# Editing a minibinder against a TIR domain protein

The target is a toll/interleukin-1 receptor (TIR) domain-containing protein from Candidatus Thiosymbion oneisti.

Target sequence: MNVFISYSPEDSEWANTLAERLRSAGFGVWDPETELYPGDNFALKIAEALENADAMVALVSPDAMASEWVRREIDFALGASQFSGRLIPVVVRPTEGFPWILRKLKPISPEGGPSAAADSVVQALQRAA

Starting minibinder: NESKEELIKKLMAAHLEFSSDIWKLMEAVEKSGEVSEEELDKLQKIRRDLNEGFEEFIERLRQ

Folding the sequences together gives this model.
């Protein structure tokens, strides 16, 4: 199962912890910060990664909700059938007014920190496999 | 003289850019306070139907 992690660079600590845990659990992980290089056509590479992904973990924060790329990635997943039941929002910092549709997906709380969130994500994706 | 594969890649990128516009529209609708949660659910289904159209178009190009 290939997992796309959608996040703002400001949330990279959480993303790295999640990516490590997911890879240890046997998931493939596509991380924009490690897969995209200067000179790449970002739109094409991101679109190809989303087409090939089976699940998305979306890190919710004020920075992520302000990011044009994060919003494009999440909206794609909200409309794509391969992500049905496999779009996992993780609130990593208190975020006012993040979209109602994401709140309905029962976001994972930041309360236990990145390690607890990573465990919850792995369990949710294993149940959806 | 573009290959079918190049056209598919362009359509995938266009779908991604379209998603930004849909996000903005849904955000504006939600912030308006003019629609109920039930109406937002119906709009989400329309969003899904639109994105499925892109997926079907891509799939037809691959055949």
């Amino acid at each position: 199962m290939n997992v796309f992690i959608s996040y703002s660079p400001e949330d990279s600590e959480w993303a790295n912890t999640l990516a490590e845990r997911l890879r240890s659990a046997g998931f493939g992980v596509w991380d924009p910060e490690t897969e995209l290089y200067p000179g790449d056509n970002f739109a094409l590479k991101i679109a190809e990664a989303l087409e090939n992904a089976d699940a998305m973990v979306a890190l919710v924060s004020p920075d992520a909700m302000a990011s044009e790329w994060v919003r494009r990635e999440i909206d794609f997943a909200l409309g794509a059938s391969q992500f049905s039941g496999r779009l996992i929002p993780v609130v990593v910092r208190p975020t006012e007014g993040f979209p109602w549709i994401l709140r309905k997906l029962k976001p994972i709380s930041p309360e236990g920190g990145p390690s607890a969130a990573a465990d919850s994500v792995v369990q949710a994706l294993q149940r959806a496999a | 003289n573009e290959s079918k594969e190049e056209l598919i890649k362009k359509l995938m990128a266009a779908h991604l850019e379209f998603s930004s516009d849909i996000w903005k529209l849904m955000e504006a609708v939600e912030k308006s306070g003019e629609v109920s949660e039930e109406e937002l659910d119906k709009l989400q289904k329309i969003r899904r139907d639109l994105n499925e159209g892109f997926e079907e178009f891509i799939e037809r190009l691959r055949q």

All structures and binding effects here are computed, not measured, and may be mistaken.

## Charged residues on the target's surface

What does K24D do in the binder's first helix? The starting design has no reliable docked position, so the lysine's contacts are unknown. The edit is predicted to strengthen binding, and this variant becomes the current lead. D24 forms a salt bridge with target R71, which a lysine would probably repel.

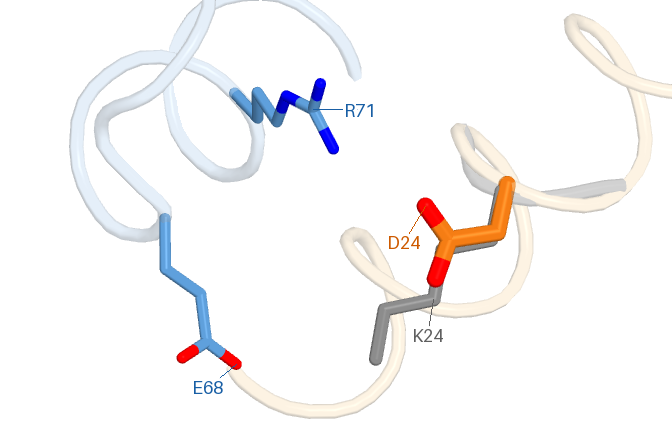
K24D near target E68 and R71, with the old side chain gray, the new one orange and target residues blue. The close-ups each come from a single predicted structure, whose polar contacts are dashed; the description keeps to bonds found in a majority of the models.

What about E30Q, where the glutamate pairs with target R103, rests against W100 and hydrogen-bonds to its backbone? Predicted binding weakens sharply, and no dependable pose remains. Glutamine is similar in size but neutral, which suggests that the charge matters.

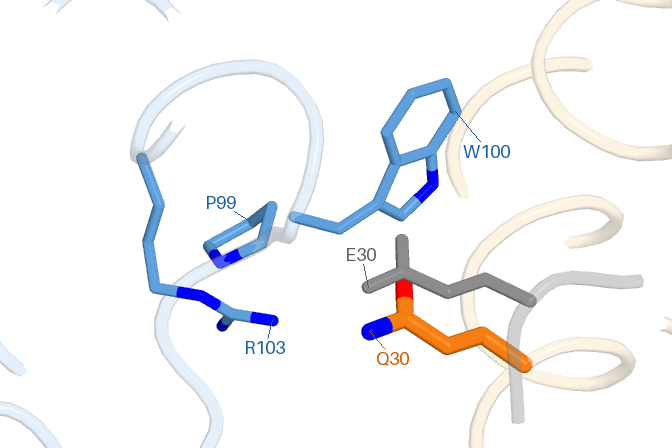
E30Q beside target P99, W100 and R103.

Near the end of the second helix, binder R62 forms a salt bridge with target E51, so how does R62G fare? It is predicted to weaken binding, leaving the binder's placement uncertain. The lost charge pair or glycine's tendency to loosen helices could be responsible.

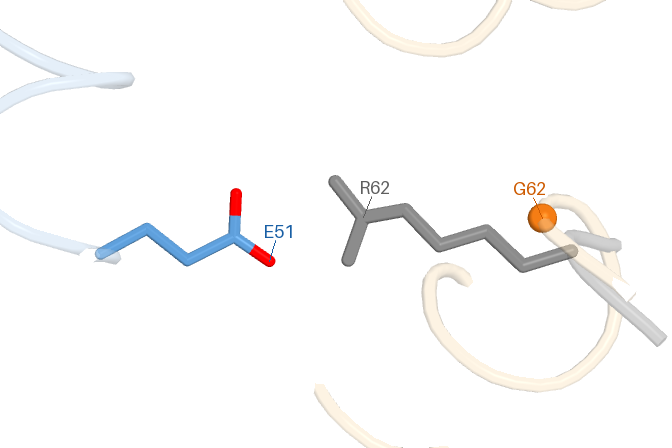
R62G near target E51, with the variant laid onto the earlier design's pose.

## Around target L78, G79 and W100

What happens when A13S, R47K and E55Q come together? Binder A13 lies against target A43 and L44, R47 pairs with D75 and lines L78 and G79, and E55 grazes A80 and Q82. Modelled binding weakens, and the docking becomes unclear. Lysine may replace arginine's broad charged group poorly, but no single edit can be blamed.

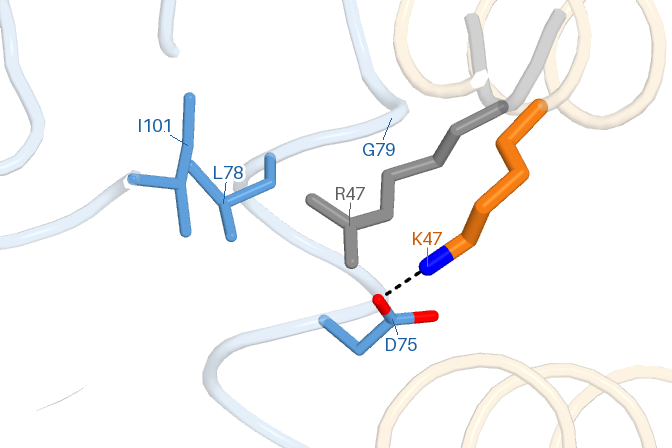
R47K among target D75, L78, G79 and I101.

How does L40A affect a binder leucine's hold on target W100? The edit is predicted to weaken binding and yields no trustworthy pose. Alanine is probably too short to cover the tryptophan ring.

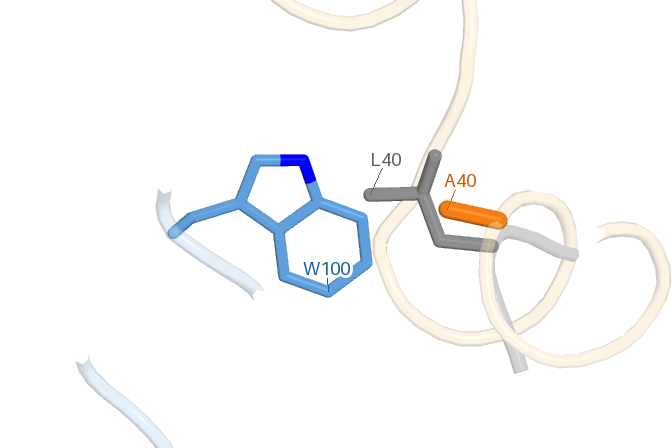
L40A next to target W100.

And Q44F, where the glutamine hydrogen-bonds to the backbone of target L78 and touches I101? Binding is expected to weaken, with no settled placement. A bulky, rigid ring may not fit this spot.

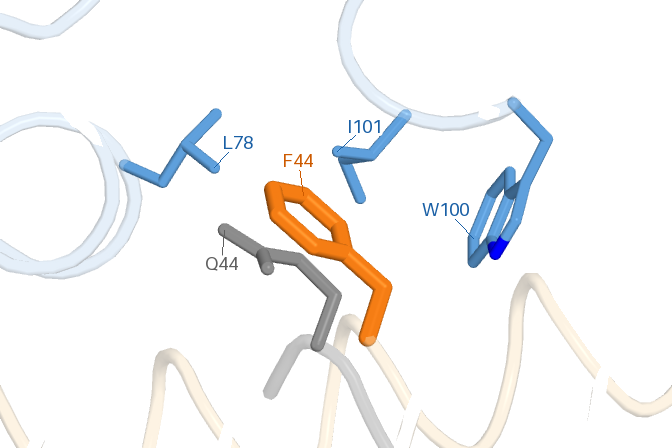
Q44F with target L78, W100 and I101.

What comes of combining K9E, M12L and N51S? Binder K9 touches target L44, M12 spans A47, E48 and E51, and N51 meets G79 and hydrogen-bonds to the backbone of F76. Together they are predicted to strengthen binding, and all three enter the current lead.

S51 now hydrogen-bonds to the backbone of target G79, L12 touches only E51, and E9 keeps L44 while sitting near the like-charged E48. A small polar residue may suit the exposed backbone at G79, though its contribution is not isolated.

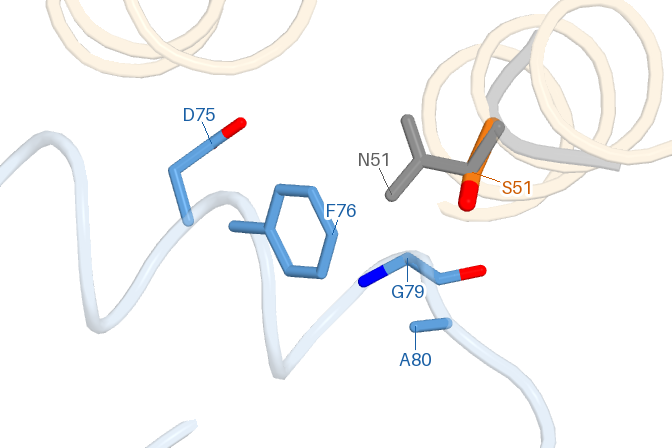
N51S near target D75, F76, G79 and A80.

How do E9W, R47Q and S51I fare, replacing the binder residues at target L44, D75 and G79, respectively? Predicted binding weakens greatly, and the binder cannot be placed reliably. Losing the D75 salt bridge, losing serine's hydrogen bond and adding bulk are all plausible causes.

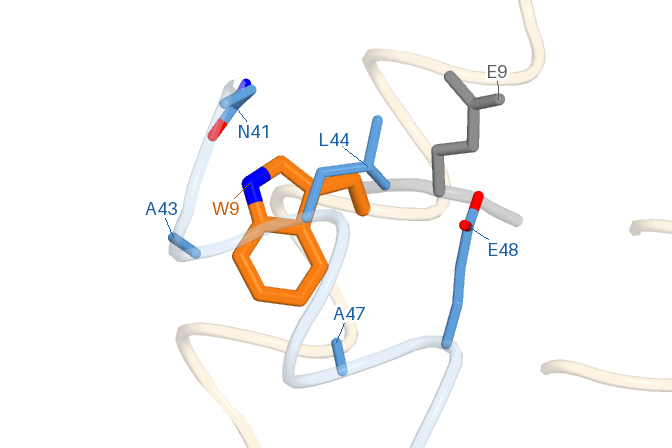
E9W near target A43, L44, A47 and E48.

What do N1G and D41E do, given that binder N1 has no lasting target contact and D41 pairs with target K104? The pair is predicted to strengthen binding and is carried forward. E41 keeps the salt bridge and also reaches W100, while binder E37 gains a bridge to K104. Glutamate's extra length may help, although N1G could contribute.

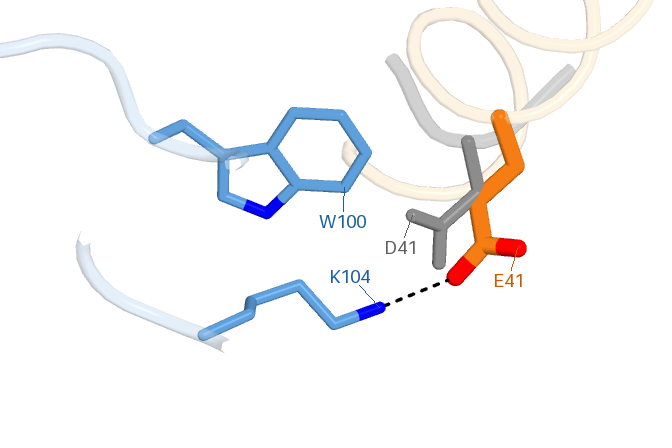
D41E beside target W100 and K104.

## The target's L44 helix, D75 patch and K104 edge

What follows from E9S and E37L? Binder E9 touches target L44 near E48, while E37 touches W100 and pairs with K104. This variant is predicted to weaken binding substantially.

S9 gains a hydrogen bond to target E48 and binder L16 reaches W69, but L37 keeps only W100. Binder S19 also loses its hydrogen bond to D75, and E30 its contact with P99. These mixed changes point to no clear cause.

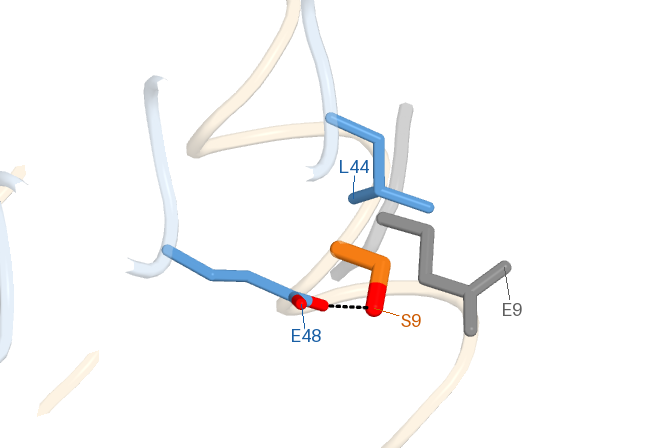
E9S beside target L44 and E48.

In the current lead, binder A13 touches only target A43, so what does A13V change? It is predicted to strengthen binding and is kept. Valine reaches both A43 and L44, probably filling this hydrophobic patch better. Binder E37 loses its bridge to K104, so that bridge appears dispensable.

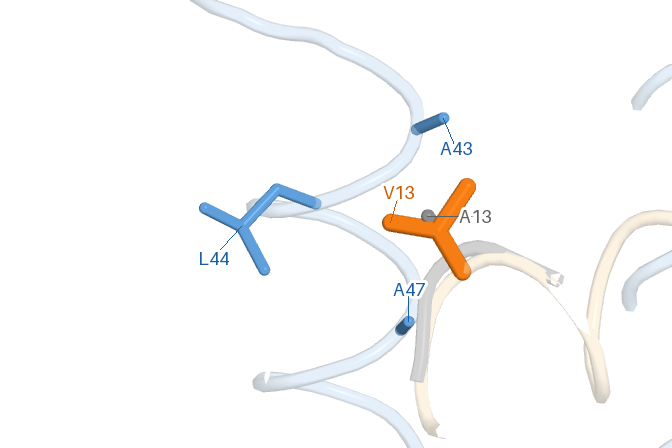
A13V with target A43, L44 and A47.

What if L12M, W23F and E55M are made together? Binder L12 touches target E51, W23 lies across M65, R71, I74, D75 and P99, and E55 brushes A80, S81 and Q82. Computed binding weakens greatly.

F23 gains L78 but gives up M65 and I74, while M12 adds A47 and E48, and M55 rests on A80. Binder E37 regains its K104 bridge, but the S19 hydrogen bond and I22 contact with target D75 disappear, as does E30's contact with P99. The smaller ring may underfill the site, though the other edits cloud that inference.

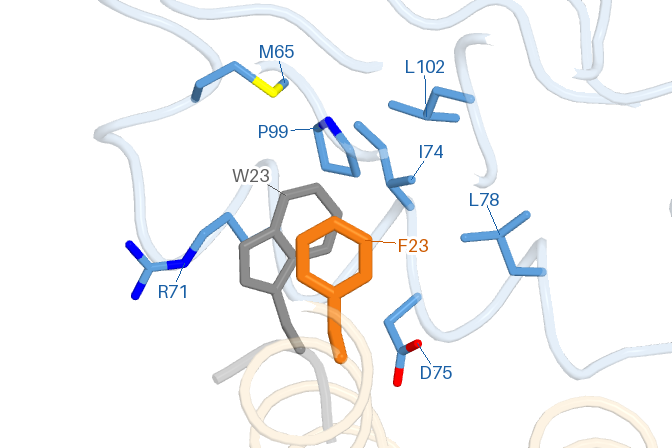
W23F among target M65, R71, I74, D75, L78 and P99.

How does E41M fare, where the glutamate touches target W100 and pairs with K104? Predicted binding is essentially unchanged, and the current lead keeps E41. Methionine retains W100 without the salt bridge, suggesting that reaching the ring matters more here than charge.

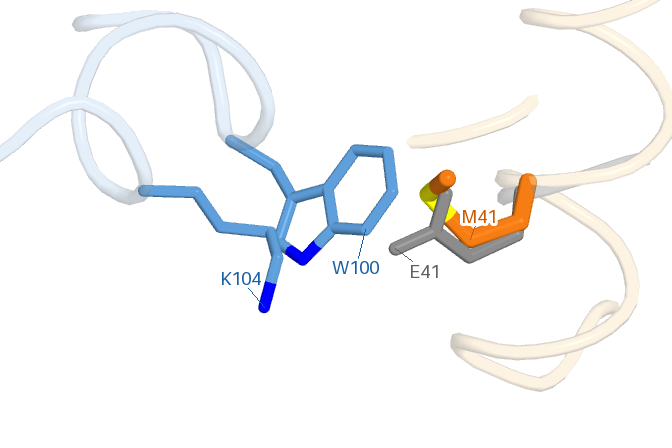
E41M beside target W100 and K104.

## From the target's R72 helix to W100

What do L16N, E27V and E30K do together? Binder L16 nestles among target A43, I46, A47, R72 and F76, E27 pairs with R71, and E30 engages P99, W100 and R103. They are predicted to weaken binding severely, and no convincing pose emerges. Likely costs include a polar group in a largely hydrophobic pocket, lost salt bridges and a positive charge facing R103, but their shares are unknown.

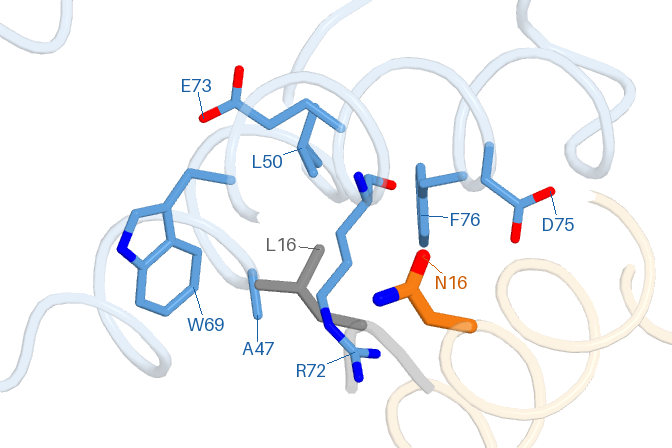
L16N near target A47, L50, W69, R72 and F76.

What about S20G, which removes a binder side chain resting on target R72? The edit is predicted to strengthen binding and joins the current lead. G20 only skims R72, and binder S19 loses its hydrogen bond to D75. The contacts do not explain the gain, though glycine may relieve crowding.

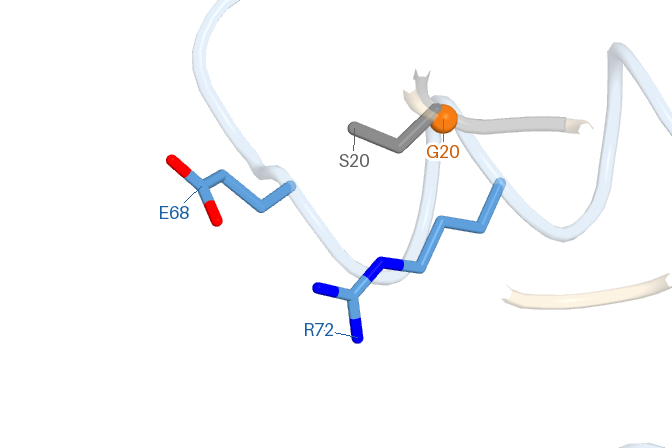
S20G near target E68 and R72.

Does Q44N make a difference, shortening the residue that meets target I101 and the backbone of L78? Predicted binding stays about level, so Q44 remains. N44 keeps I101 but lacks the hydrogen bond, which suggests that Q44F suffers from its bulk more than from losing that bond.

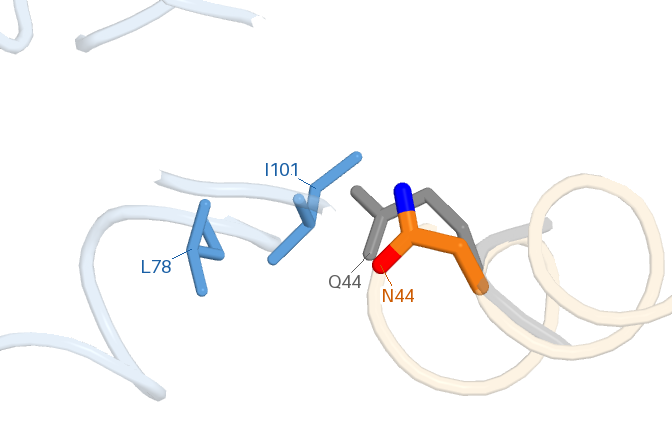
Q44N beside target L78 and I101.

What does E30D do, keeping the charge of the residue that engages target P99, W100 and R103? It is predicted to weaken binding dramatically. D30 still touches W100 but loses the backbone hydrogen bond, the P99 contact and the R103 bridge, while binder E37 regains its bridge to K104. Together with E30Q, this implies that the position needs both charge and reach.

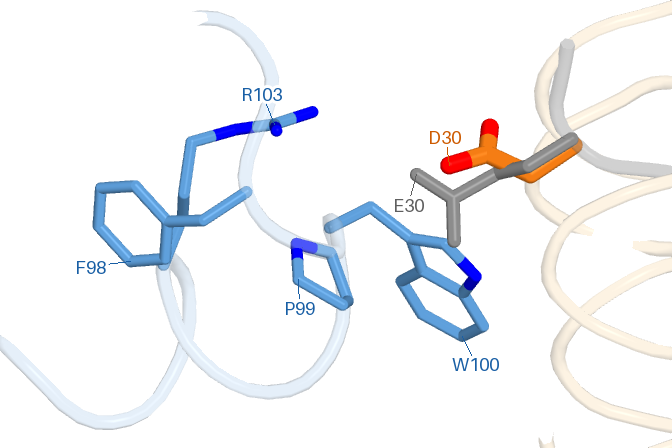
E30D with target F98, P99, W100 and R103.

## The whole interface

The best design overall carries N1G, K9E, M12L, A13V, S20G, K24D, D41E and N51S. Its predicted binding is far stronger than the starting design's, and its interface is modelled with confidence.

Final sequence: GESKEELIEKLLVAHLEFSGDIWDLMEAVEKSGEVSEEELEKLQKIRRDLSEGFEEFIERLRQ

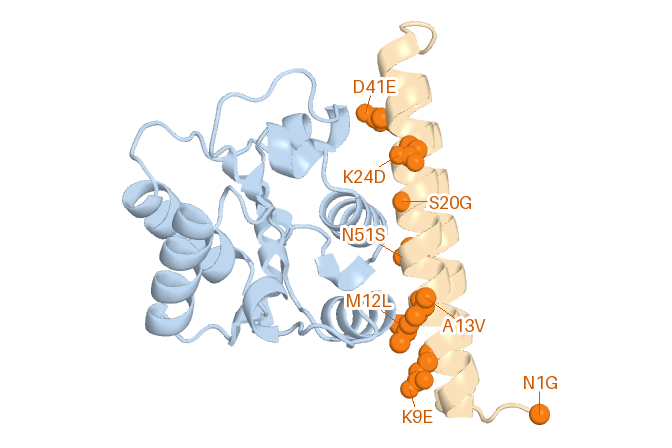
The final complex, with the target pale blue, the binder pale orange and side chains that differ from the start as orange spheres.

On the binder's first helix, the predictions favor hydrophobic residues alongside well-placed acids. V13 covers target A43 and L44, while L16 and W23 make broad contacts, though neither is edited alone. D24 and E27 pair with target R71, position 30 calls for glutamate to reach R103 and the W100 backbone, and glycine is preferred to serine at 20.

On the second helix, they favor leucine at 40 and a long side chain at 41 against target W100, an amide at 44, and arginine at 62 facing target E51. R47 at target D75 and a small polar residue at 51 also look useful, on the evidence of combined edits.

The predictions argue against shortening or neutralizing binder E30, placing lysine opposite target R71, trimming binder L40 or R62, and putting a bulky ring at position 44.